The starting design is a helical minibinder that lays its second and third helices against a bacterial SCP orthologue domain-containing protein from Actinomycetes.

Target sequence: MSNRRRIKVEAGRRALNDWRATDAPDRTTLATAVRYSLEELATRAPGNTVEVRVPPFGVTQCIAGPTHTRGTPPNVVETDADTWLALVTGALTWAQAVDAARVSATGTRSDLGEHLPLWP

Starting binder: SKYEAMEYVKEGVGIYLDNGSPALALLSDALDVIEAYGASDEDIQKFYEFIEKIMDTKDKEKKEELKEELFKWIEEFFKNN

Predicted starting complex, target first:
């Protein structure tokens, strides 16, 4: 898993705009948008407390806090690309996503509400 | 080396295909290597299409055929890049 920034701002913003404008964006657009937004989250909230998974496109660790100890389950957030991109753009709130069962959030520190959206 | 990069990609992809989202970091690392070796947008699109089709396939024999097809595609990619 890599924490470095590889998606340029222009490419990331373009992919987000294309996702918003297109009913069925291609896999490259989804991958770029997801990876860019995960990198942005990890930049704004660096740490290893929460793992955010958006299969198959990307995964990151983020948020400062105690690291897990042996035998302690990790904090994991998992969601699909459309839900993730709606969360980071503000089209869907964290509370709405949880209430609609559109995210799987496991662990006591898995609430991303105060970190989203990234780009209202 | 190129041979080591190719084997790394095949191993990571294989583990992801067998285990799903808990192994997503290995798929992400595999994609990073493919991109470093010059993958085009078309290559990346096809890579994800293989992954999605394999993960959606329930018949074990057909799934194994698709996995072999993906691994051959990966080998050809590294041969040409």

The binder's L24, L27 and Y48 gather around the target's P55–V59 stretch, and S21, in the loop before helix 2, hydrogen-bonds to target E78. Binder D32 and E35 pair with target R35, and D32 also with R6, while Q45, Y48 and E52 on helix 3 surround target R27. Every structure and every effect on binding described here comes from computation, not experiment.

The first candidate, Q45→E, is predicted to bind about as well as the starting design, our initial incumbent. Glutamate keeps the hydrogen bonds to the backbone of target R27 and T28 and adds a salt bridge to R27. It also brings negative charge near target D26, which may cancel the gain. Q45 stays.

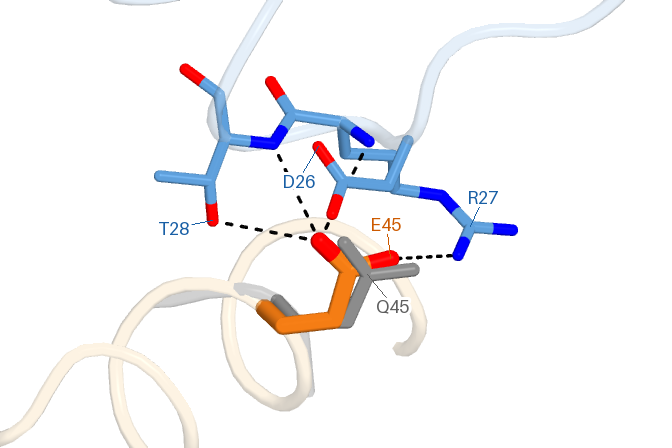
Q45→E beside target D26, R27 and T28, with the old side chain gray, the new one orange and target residues blue. Only one of the repeated predictions is pictured each time, with dashes for its possible hydrogen bonds; the text goes by what most predictions agree on, which may be fewer bonds.

With E52→K, the complex is expected to form far less readily. The glutamate lies against target R27 and pairs with its charge, whereas the lysine hydrogen-bonds to target S104 instead. Replacing attraction to the arginine with repulsion is the likely cost.

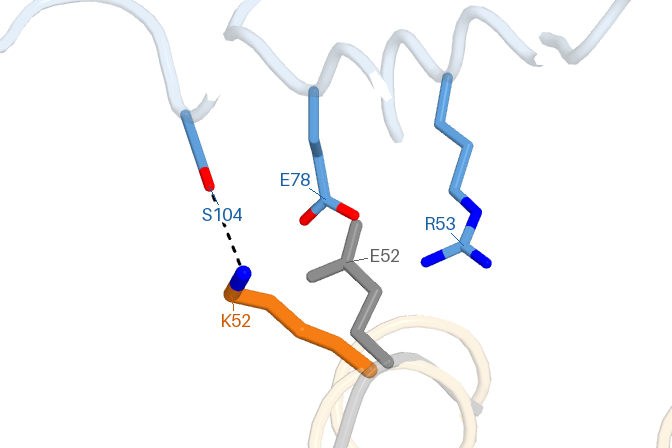
E52→K with target R53, E78 and S104, the old binder overlaid on the new pose.

The predicted affinity of Y48→I roughly equals the incumbent's. Tyrosine rests against target R27, A31, P56 and F57, and the smaller isoleucine holds on to R27 and F57. That much hydrophobic contact apparently suffices, but brings no advantage, so the tyrosine remains.

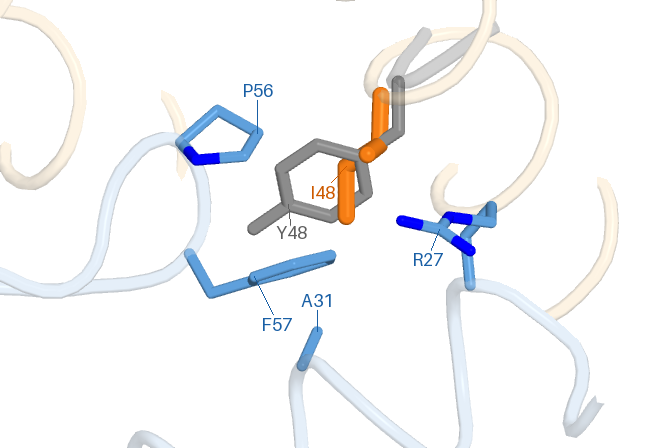
Y48→I among target R27, A31, P56 and F57.

Y16→N performs far worse than the incumbent in the model. This helix 1 tyrosine only grazes target P55 and P56, yet with asparagine, which makes no lasting contact, the binder shifts. Its L24 and L27 come off target P56, while its S28 and D32 meet the target's N-terminus. I suspect the ring supports the neighbouring leucines.

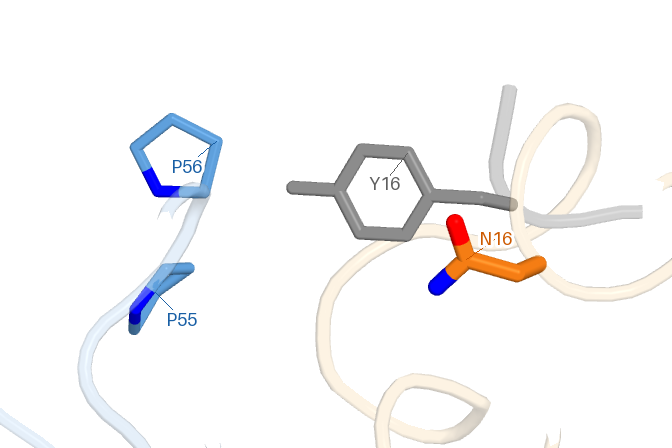
Y16→N near target P55 and P56.

With Y48→E installed, the design is predicted to be a much inferior binder. Glutamate forms salt bridges with target R27 and R35, but the ring's packing disappears, and binder L24 and L27 lose target P56 as well. Charge pairing seems a poor replacement for nonpolar contact here.

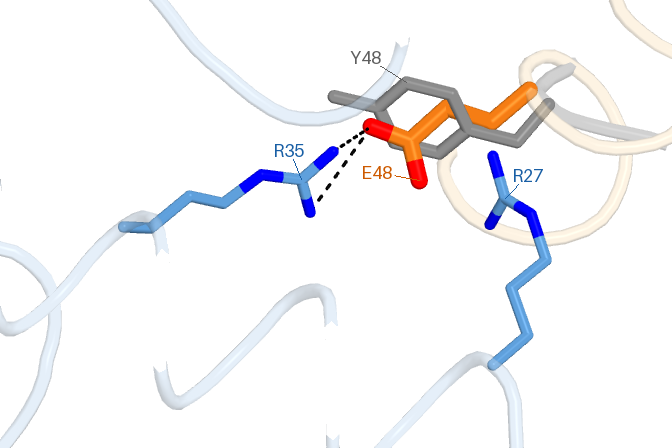
Y48→E with target R27 and R35, the old binder overlaid on the new pose.

As for D32→T, it should bind about the same, by prediction. The aspartate's salt bridges to target R6 and R35 give way to simple packing against R6. Those bridges may be worth little, as is common where water competes for the charges. The substitution is not kept.

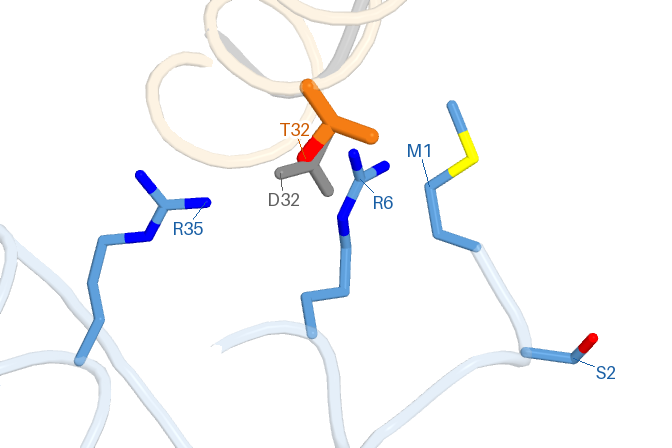
D32→T near target M1, S2, R6 and R35.

Relative to the incumbent, S21→D is predicted to bind far worse. Aspartate still touches target P55, but exchanges the serine's hydrogen bond to E78 for a backbone-mediated one with R53. The binder moves, and its L27 loses target P56. Repulsion between the new carboxylate and E78 plausibly drives the shift.

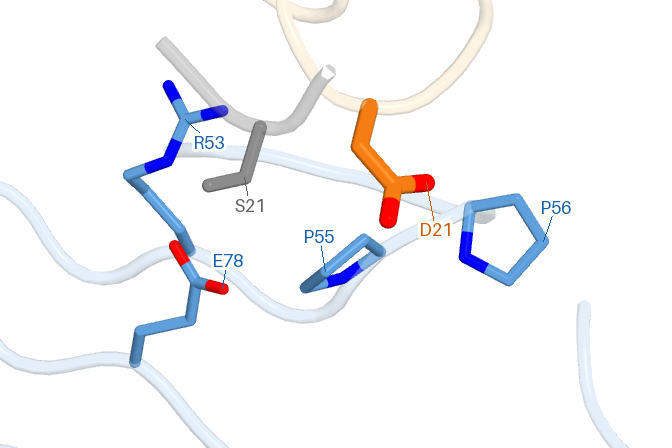
S21→D with target R53, P55, P56 and E78.

After A25→M, the modelled complex forms about as readily as before. Alanine on helix 2 just brushes target M1 and V59, and methionine reaches out to lie against V59. The added contact brings no clear return, perhaps because a flexible side chain pays to be held still. A25 stays.

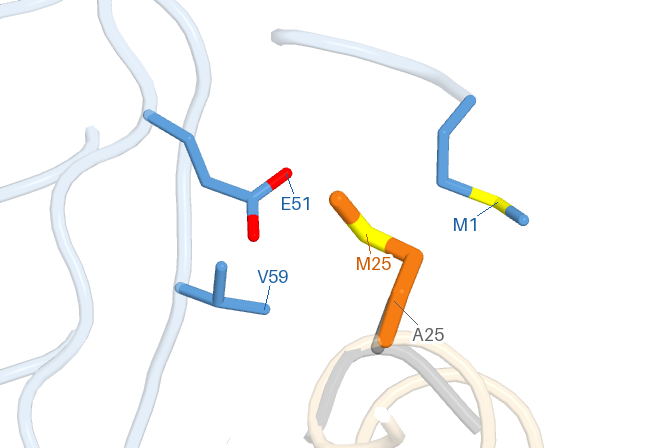
A25→M near target M1, E51 and V59.

The computed affinity of Q45→N exceeds the incumbent's. One methylene shorter, asparagine gives up the backbone hydrogen bonds to target R27 and T28 and bonds to the R27 side chain instead. Binder E49 now lies against that arginine, and binder Y48 hydrogen-bonds to the backbone of target F57. The shorter amide may let helix 3 seat better. This candidate becomes the incumbent.

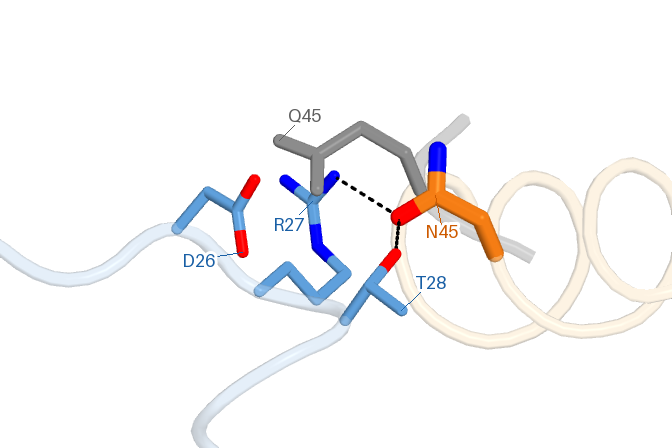
Q45→N beside target D26, R27 and T28.

On that background, E52→V is predicted to perform worse. The incumbent's glutamate pairs with target R27 and rests on P56, but valine hardly reaches either, and binder N45 loses its bond to R27 too. As with lysine, the arginine is deprived of an acidic partner, which probably explains the decline.

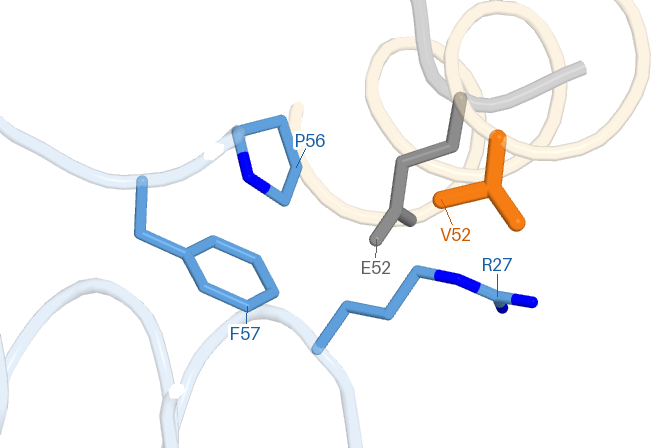
E52→V near target R27, P56 and F57.

With Y48→E installed, this time alongside N45, the binder is again expected to be much inferior. Salt bridges to target R4, R27 and R35 replace the ring's packing and its hydrogen bond to F57, and binder L24 leaves target G58. Even amid arginines, this position appears to need a hydrophobic side chain.

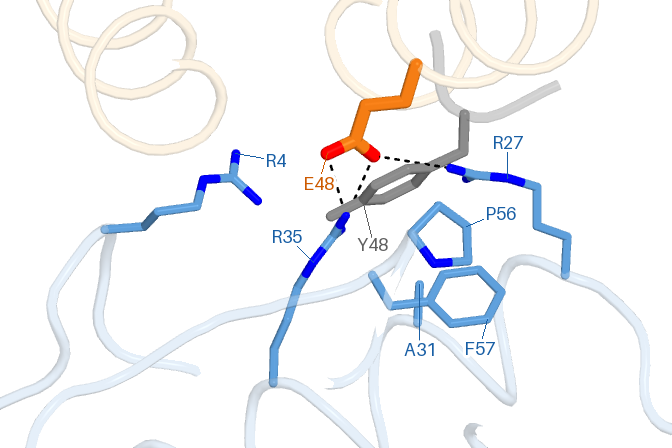
Y48→E among target R4, R27, A31, R35, P56 and F57.

The I51→V variant is predicted to bind about the same. Both side chains on helix 3 only skim target P56, so removing a methyl group changes little at the interface. The isoleucine is retained.

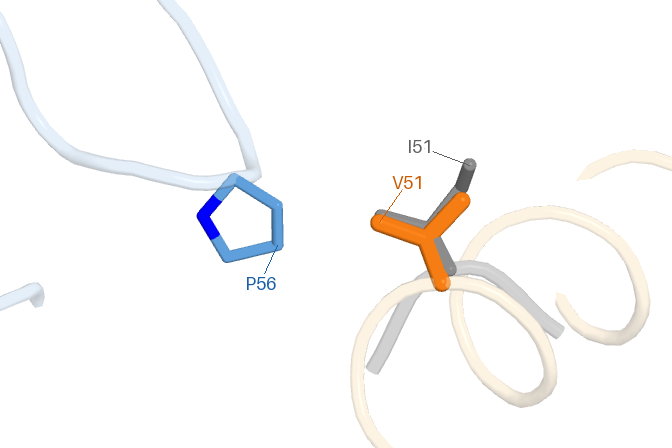
I51→V near target P56.

Relative to the incumbent, Y48→F binds better in the model. Phenylalanine keeps the ring's contacts with target R27, A31, P56 and F57, losing the hydrogen bond to the F57 backbone, and binder L31 now packs against target R35. The hydroxyl may cost more to strip of water than its bond repays. F48 is carried forward with N45.

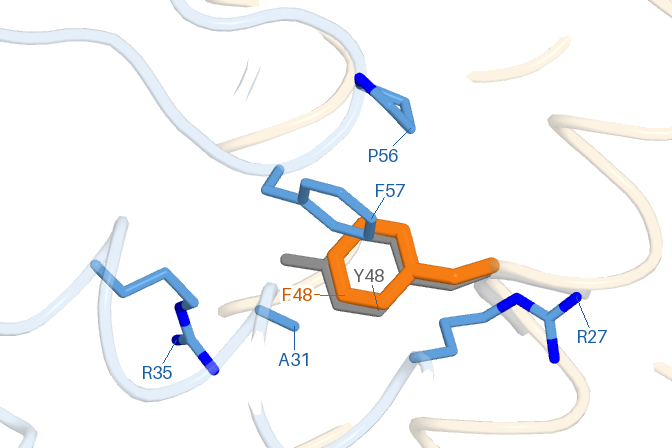
Y48→F among target R27, A31, R35, P56 and F57.

With I44→T, the complex is expected to form about as readily. Neither residue makes a persistent contact with the target, which presumably explains why this helix 3 position accepts the more polar side chain. The incumbent stands.

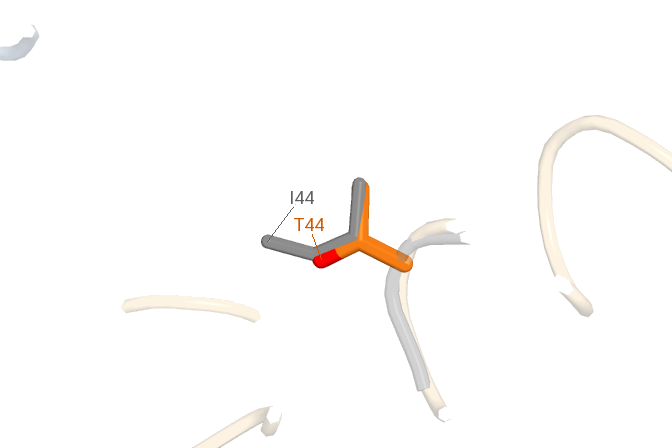
I44→T, with no target residue close enough to be drawn.

The predicted affinity of E52→D trails the incumbent's. Aspartate preserves the salt bridge to target R27 but no longer rests on P56. Taken with lysine and valine, this suggests that glutamate's length matters as well as its charge.

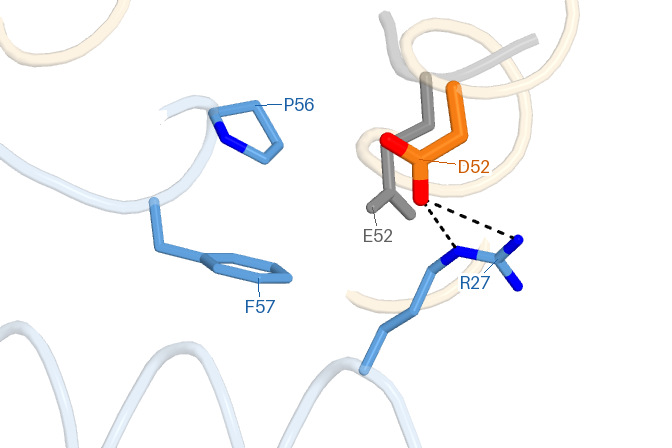
E52→D near target R27, P56 and F57.

S21→R performs far worse than the incumbent in the calculation. Arginine keeps the contact with target P55 and turns the hydrogen bond to E78 into a salt bridge, so the contacts alone do not explain the drop. Since aspartate also fares badly, the site may simply suit a small, uncharged residue.

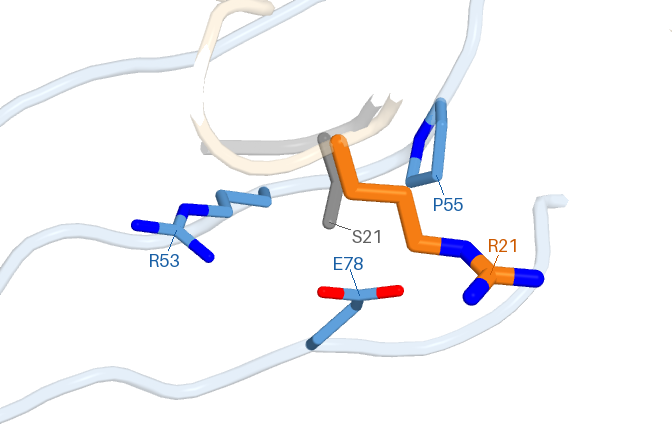
S21→R with target R53, P55 and E78.

With S28→I installed, the design is predicted to be a roughly equivalent binder. Serine on helix 2 scarcely meets target V59, while isoleucine covers both G58 and V59. However, binder L24 loses target G58 and binder L31 loses target R35, so gains and losses may balance. The serine stays.

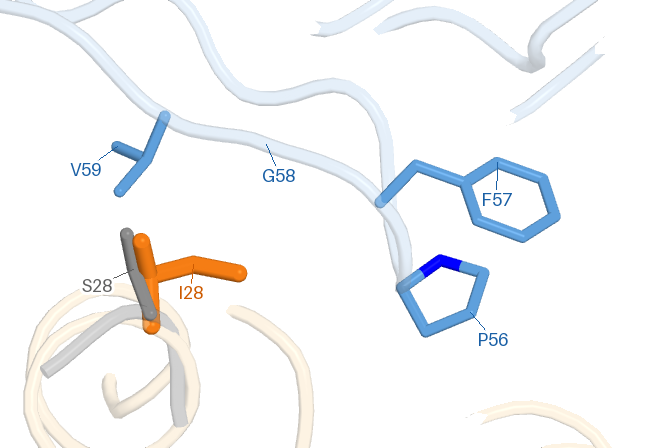
S28→I beside target P56, F57, G58 and V59.

The best design of the run therefore carries Q45→N and Y48→F. It is predicted to bind far better than the start, with a confidently modelled interface.

Final binder: SKYEAMEYVKEGVGIYLDNGSPALALLSDALDVIEAYGASDEDINKFFEFIEKIMDTKDKEKKEELKEELFKWIEEFFKNN

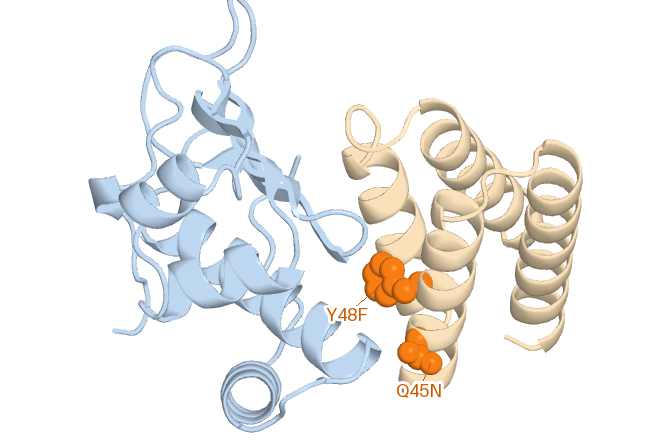
The whole final complex, with the target pale blue, the binder pale orange and the substituted side chains N45 and F48 as orange spheres.

For this target, the predictions favor nonpolar cover over its P55–V59 stretch and well-fitted partners for its R27. Binder position 48 serves both and needs a hydrophobic side chain, with phenylalanine the best of those tried. Binder L24 and L27 complete the cover in the model, though neither is tested by substitution, and Y16 is worth keeping despite its slight direct contact. Around target R27, the preferred binder residues are a short amide at 45 and glutamate at 52, which also reaches target P56. Facing target P55 and E78, binder position 21 does best as a small, neutral serine.

Binder positions 25, 28, 32, 44 and 51 tolerate the substitutions tried without predicted gain. What to avoid is an acid at 48, either charge at 21, a shorter or positive side chain at 52, and a small polar replacement for the ring at 16. Above all, the predictions do not reward new salt bridges that come at the expense of hydrophobic packing.